# Substitutions in a nanobody directed at AlpA

The target is the DNA-binding transcriptional regulator AlpA from Actinomycetes: MLIMNPEGLTLMATTAGKPMTVAEFCTELGIARSTFYDRRQKGRAPRCLKLPNGDLRIRRTDYDRWLSSLEDAA

The starting binder is a nanobody (VHH) of 118 residues: EVQLVESGGGLVQPGRSLTLSCAASGFTDGIYVDGWYRQAPGKQRELVAAIIGSRMAYADSVKGRFTISRDNAKNSIYLQMNSLRPEDTALYYCARLLIRDDDNYMVWGQGTQVTVSS

The predicted pose of the binder on its target:
Amino acid sequence: MLIMNPEGLTLMATTAGKPMTVAEFCTELGIARSTFYDRRQKGRAPRCLKLPNGDLRIRRTDYDRWLSSLEDAA
Amino acid sequence: EVQLVESGGGLVQPGRSLTLSCAASGFTDGIYVDGWYRQAPGKQRELVAAIIGSRMAYADSVKGRFTISRDNAKNSIYLQMNSLRPEDTALYYCARLLIRDDDNYMVWGQGTQVTVSS
């Protein structure tokens, strides 16, 4: 199980507001960029915004939703 | 071979602080949920704190007193324990959950003893 049902457990978001870059996401999770893109291709990464210049961003709400899906999959 | 090794346990007086460390080795690149668990004599093992990315979670009994953190550069996970109480006496385990496509896989350390006694 991913994170087991500890009584009274509270999840804390560390930041709110500004969307993350892919680099920021990878640094935070401690993964290589190639791991992020591989997971995205498989539908196992957070939903991304595609900017007009082609860059990707991850809204904090989508990041939090993705983290919660990992917890629920446990 | 993957391994987690805890250190920093010991005997301390109530109200004091300790920092536990967990060194991770042998792991490949991946998404991990790291945690500290504890088991007191005669009790079931319980989750104390968990961390993934910027998100942390704590048992109610330790909120405001304990802080989990992770240093990816040092491959280490920490538990800062403040305002320790005799009820915190337990064997503390570091654990890492590997998030995989088909299944999840948990790795455990051998534990470090924390004893809080006057």

The site is largely helical. In the starting model, the binder's first complementarity-determining region (CDR1) lies against target I31, A32, T35, R39 and W66. CDR2 meets target L67 and the acidic E28, D64 and E71, while CDR3 reaches the target's basic K42 and R44. Numbering is sequential along each chain and follows no antibody scheme.

All structures and effects on binding described here come from computation rather than measurement. Each mutant is made from the best design so far, the incumbent, and compared with it.

## A50Y

With A50Y in CDR2, predicted binding is stronger, and the mutant becomes the incumbent. Alanine only grazes target I3, whereas tyrosine rests against target E71 and hydrogen bonds to it. The pose shifts, and binder R55 also packs against that glutamate. The longer side chain probably helps by bringing a hydrogen bond donor within reach of the carboxylate.

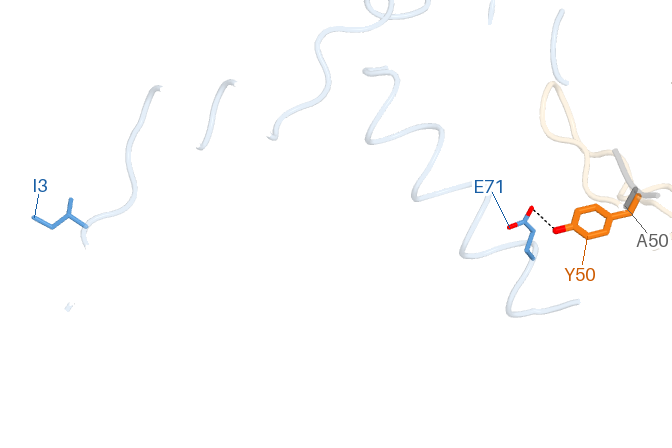
A50Y near target I3 and E71, with the old side chain gray, the new one orange and target residues blue. These views use one predicted model apiece and draw its polar contacts as dashes; the discussion ignores those that don't recur across predictions.

## G53K

The CDR2 substitution G53K ranks far worse and is discarded. Glycine lightly touches target E28, L29 and Y63, but the lysine mutant cannot be placed on the target with confidence. Crowding is a plausible cause, as is a need for backbone angles that only glycine adopts easily.

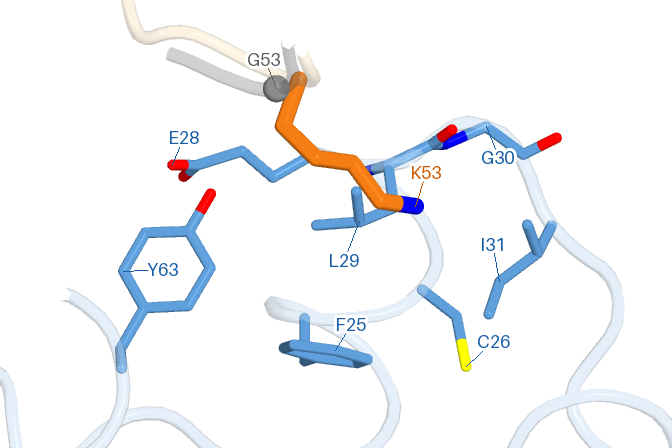
G53K laid onto the earlier design's pose, among target residues including E28, L29 and Y63.

## V33I

V33I in CDR1 is computed to be favorable and is carried forward. In the incumbent, valine has no steady partner on the target, while isoleucine just reaches target L70 and A74. The extra carbon may fill a small nonpolar gap, although such light contacts explain the gain only in part.

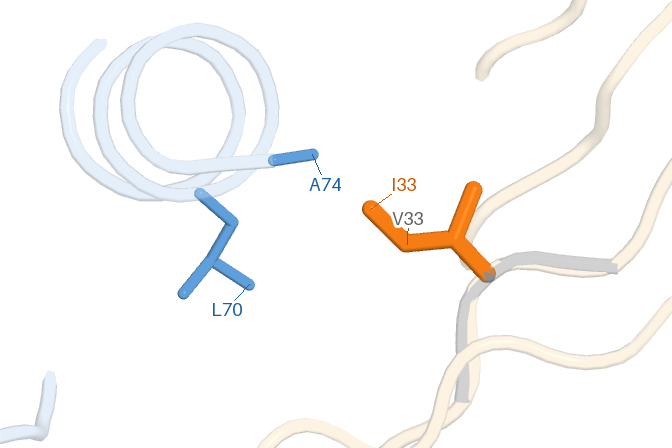
V33I beside target L70 and A74.

## Y32K and I52L

When Y32K in CDR1 is combined with I52L in CDR2, computed binding goes up, and both are kept. Lysine brushes target G30, where tyrosine had no steady contact. Leucine lies against target L67 and L70, as isoleucine did. The pose shifts, and binder D29 loses its packing with target A32. A differently branched side chain might fit the two target leucines better, but neither substitution can be credited alone.

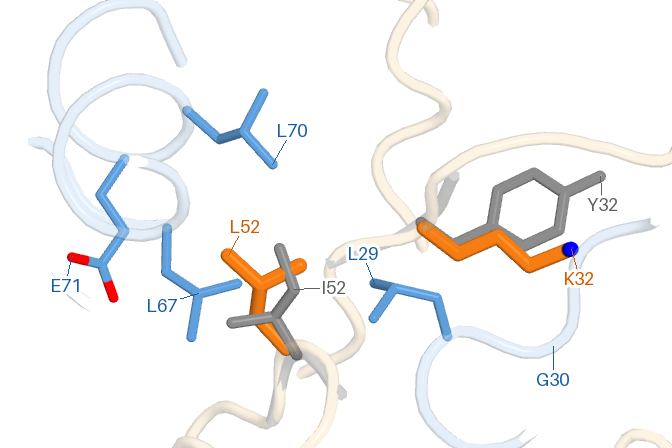
I52L and Y32K with target L29, G30, L67, L70 and E71, the old binder laid onto the new pose.

## G53I and D101G

Pairing G53I in CDR2 with D101G in CDR3 makes predicted binding much weaker, so the incumbent stands. Isoleucine presses against target E28 and L29, the pose moves, and binder S54 loses its hydrogen bonds to target E28. Binder position 101 gives up a salt bridge to target K42, and its backbone hydrogen bond moves from target R44 to R39.

Binder I31 trades target I31 for L70, and binder D102 gains a salt bridge to target R44, but these contacts do not compensate. Either substitution, or both, could be responsible.

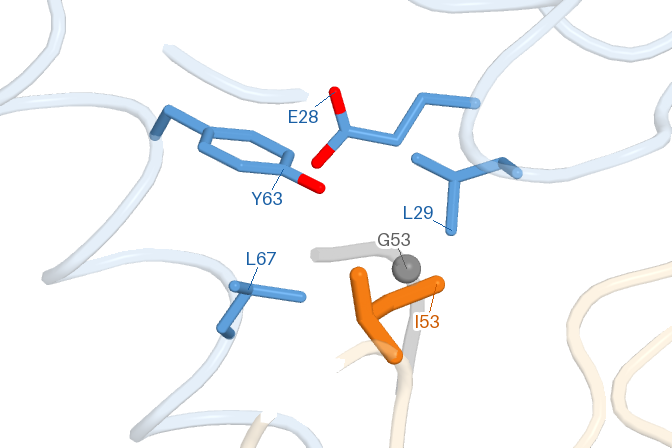
G53I with target E28, L29, Y63 and L67.

## R55G

R55G in CDR2 is computed to be strongly unfavorable and is rejected. Arginine forms salt bridges with target D64 and E71, hydrogen bonds to target S68 and the D64 backbone, and lies along target L67 and E71. Without it, no reliable pose emerges. Its long side chain and charged tip span successive turns of an acidic helix, which suggests that it anchors the binder.

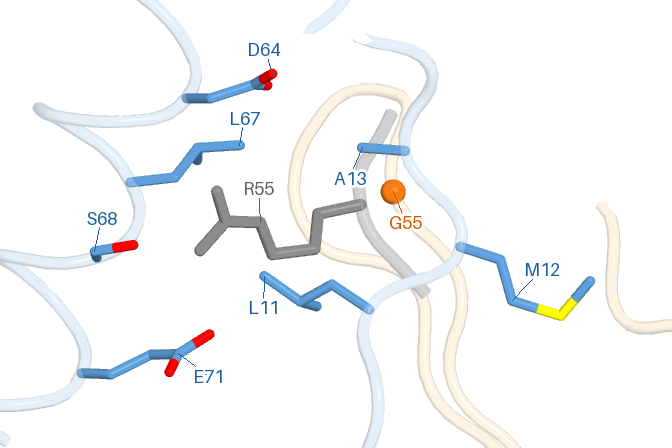
R55G among target residues including D64, L67, S68 and E71.

## Y50A

The reversion Y50A sends computed binding down sharply, and tyrosine stays. In this incumbent the tyrosine contacts target I3 and E71 and hydrogen bonds to the latter. Alanine holds no steady contact, presumably because a methyl group cannot span the distance.

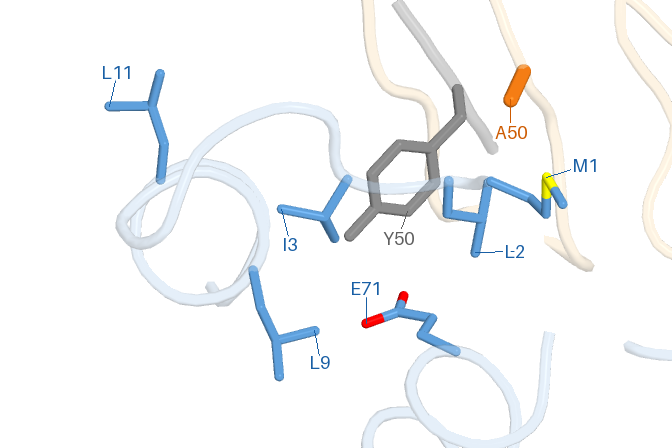
Y50A with target residues including I3, L9, L11 and E71.

## I33T

The CDR1 mutant I33T ranks worse and is set aside. Isoleucine now packs against target I3, whereas threonine finds no steady partner. Binder L97 also loses contact with target A74, although binder I99 gains one with target L70. Since both valine and threonine trail isoleucine, the position appears to benefit from the longer nonpolar side chain.

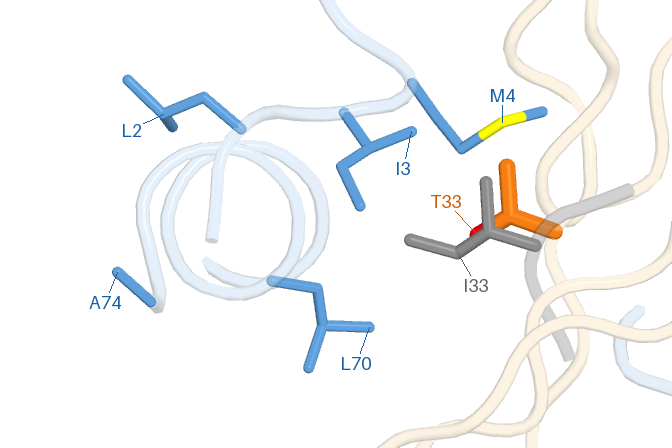
I33T near target L2, I3, M4, L70 and A74.

## R100G

R100G in CDR3 leaves predicted binding about the same and is not adopted. This arginine has no steady target contact, and glycine merely skims target R44. The contrast with R55G suggests that the cost of removing an arginine depends on the partners it holds.

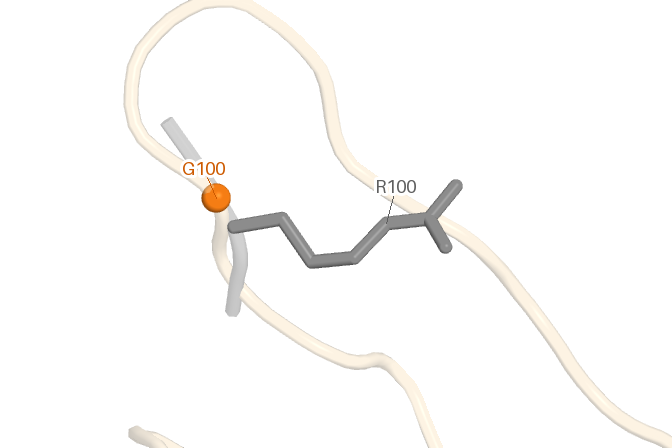
R100G, with no target residue close enough to be drawn.

## G30L and S54K

Together, G30L in CDR1 and S54K in CDR2 rank better and give a new incumbent. Glycine lightly touches target L29 and I31, and leucine grazes only the latter. Lysine keeps serine's packing against target E28 but loses both the side-chain and backbone hydrogen bonding to it.

As the pose shifts, binder D29 regains its packing with target A32, while binder I31 and N72 lose theirs with target I31 and G30, respectively. These contacts do not readily explain the gain.

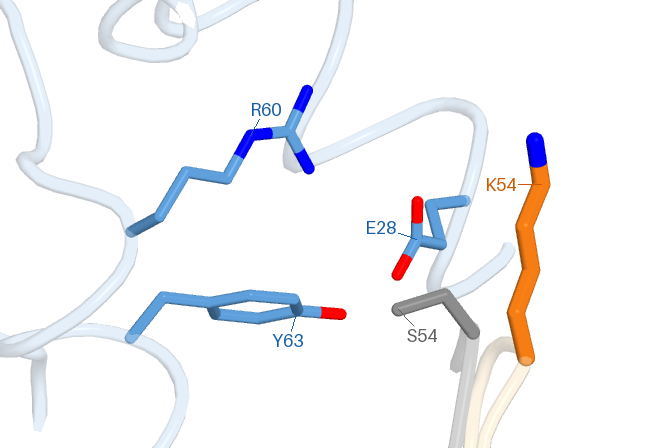
S54K beside target E28, R60 and Y63.

## K54S

With the reversion K54S, predicted binding is weaker, so lysine is retained. The pose shifts and serine recovers its hydrogen bonds to target E28, yet these bring no net benefit. Because binder L30 is still present, this mutant isolates a contribution from lysine. Attraction between its positive charge and the acidic surface is a reasonable inference, although no salt bridge is modelled.

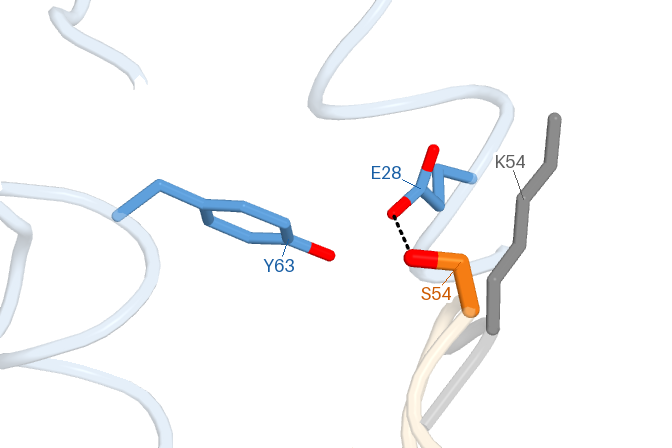
K54S next to target E28 and Y63.

## G53Q and I99V

The combination of G53Q in CDR2 and I99V in CDR3 is computed to be highly unfavorable, and neither is kept. In the incumbent, the glycine skims target E28 and L29, and the isoleucine skims target R39 and L70. The mutant has no dependable pose. I99V cannot be excluded as a cause, but every mutant with a side chain at binder position 53 has fared badly, which points toward the loss of glycine.

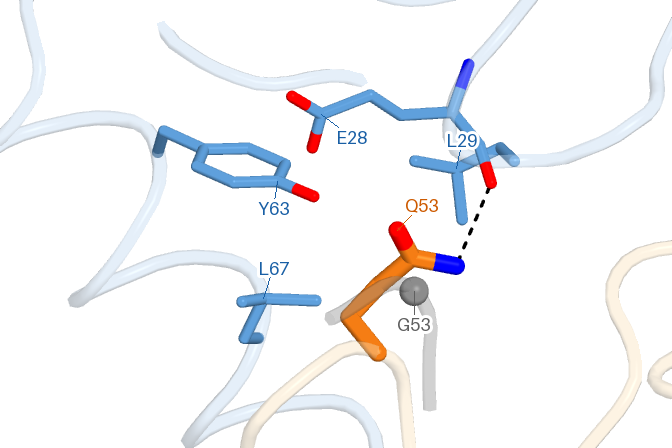
G53Q with target E28, L29, Y63 and L67.

## I99Y

Computed binding is essentially unchanged by I99Y in CDR3, and the incumbent remains. Where isoleucine only brushes target R39 and L70, tyrosine packs against L70 and hydrogen bonds to its backbone. Binder I31 also gains contacts with target L29 and I31. Why these additions bring no benefit is unclear, though the cost of burying a polar group may offset them.

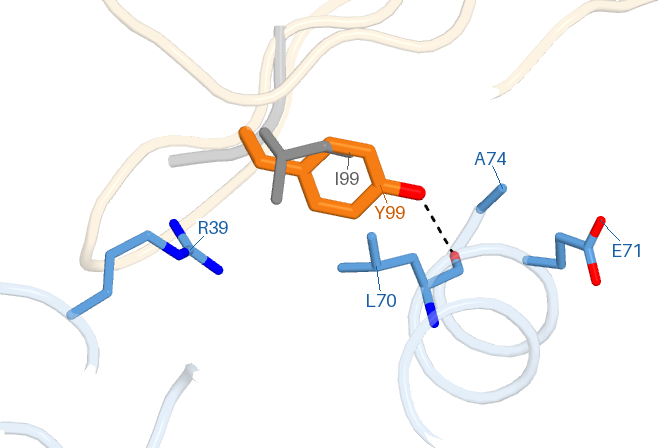
I99Y near target R39, L70, E71 and A74.

## D29F

D29F in CDR1 lowers computed binding and is dropped. Aspartate nestles against target A32 and T35, hydrogen bonding to the A32 backbone and to T35. Phenylalanine retains only the packing with A32. This spot seems to suit a small hydrogen bond acceptor, a role that a phenyl ring cannot fill.

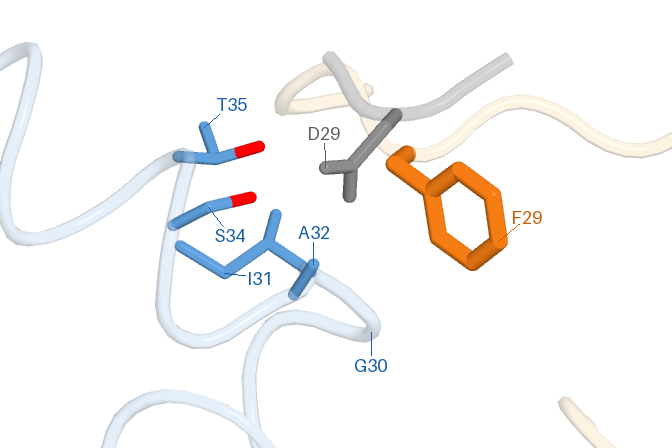
D29F with target G30, I31, A32, S34 and T35.

## Y50F and D101N

The mutant carrying Y50F in CDR2 and D101N in CDR3 ranks far worse and is discarded. Phenylalanine still rests against target E71 but lacks the hydroxyl that bonded to it. Asparagine packs against target R44, without aspartate's salt bridges to target K42 and R44 or the backbone hydrogen bond to R44. Both substitutions roughly preserve shape while removing polar interactions, and their costs cannot be separated here.

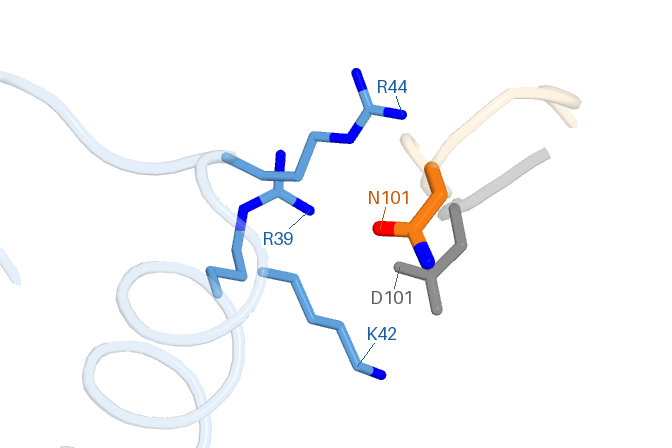
D101N beside target R39, K42 and R44.

## D101Y

D101Y in CDR3 is computed to be roughly neutral, so aspartate stays. Tyrosine loses the salt bridges to target K42 and R44 but keeps the backbone hydrogen bond to R44. It also packs against target R39, K42 and R44 and hydrogen bonds to target D38, which apparently compensates.

A negative charge is therefore not essential here. That casts some suspicion on Y50F in the preceding mutant without settling the matter, since asparagine lacks most of tyrosine's new contacts.

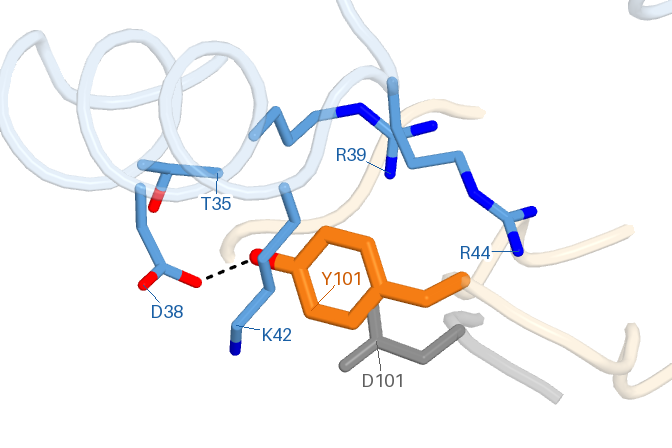
D101Y among target T35, D38, R39, K42 and R44.

## Y50A in the L30, K54 background

Repeated in the present incumbent, Y50A makes predicted binding much weaker and is rejected. The hydrogen bond and packing with target E71 disappear, the pose shifts, and binder R55 no longer packs against that glutamate. This mirrors A50Y and suggests that tyrosine both holds the target and helps seat the arginine.

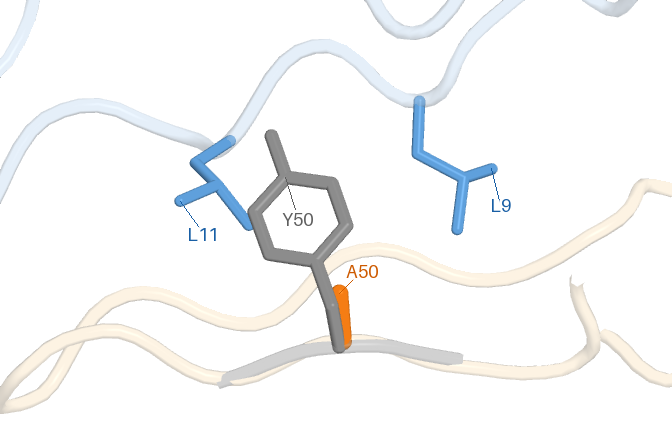
Y50A with target L9 and L11, the old binder laid onto the new pose.

## The design with G30L, Y32K, V33I, A50Y, I52L and S54K

The best design overall has this sequence: EVQLVESGGGLVQPGRSLTLSCAASGFTDLIKIDGWYRQAPGKQRELVAYILGKRMAYADSVKGRFTISRDNAKNSIYLQMNSLRPEDTALYYCARLLIRDDDNYMVWGQGTQVTVSS

It ranks far better than the starting nanobody, and its interface is predicted with confidence.

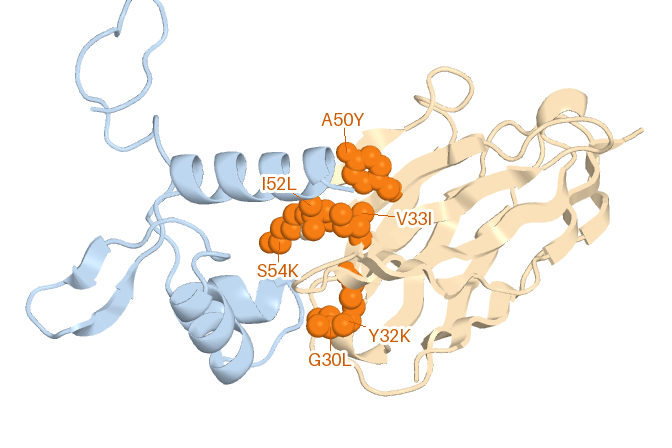
The whole final complex, with the target pale blue, the binder pale orange and side chains that differ from the start as orange spheres.

The predictions favor a binder whose CDR2 grips the target helix from D64 to E71. Binder R55 supplies a long cationic side chain for target D64 and E71, binder Y50 a ring and a hydrogen bond donor for target E71, and binder L52 an aliphatic surface for target L67 and L70. Beside target E28, they prefer glycine at binder position 53 and lysine over serine at 54.

In CDR1, they favor a small acceptor at 29 facing target A32 and T35, and isoleucine at 33. Binder I31, never varied, packs against target R39 and W66, and binder K32 bonds to the backbone of target G30, although its separate value is unknown. In CDR3, either aspartate or tyrosine at 101 suits target K42 and R44, and positions 99 and 100 tolerate the single substitutions tried.

The changes to avoid, by these predictions, are adding a side chain at binder position 53, truncating Y50 or R55, placing threonine at 33 or phenylalanine at 29, and removing the hydroxyl at 50 together with the charge at 101.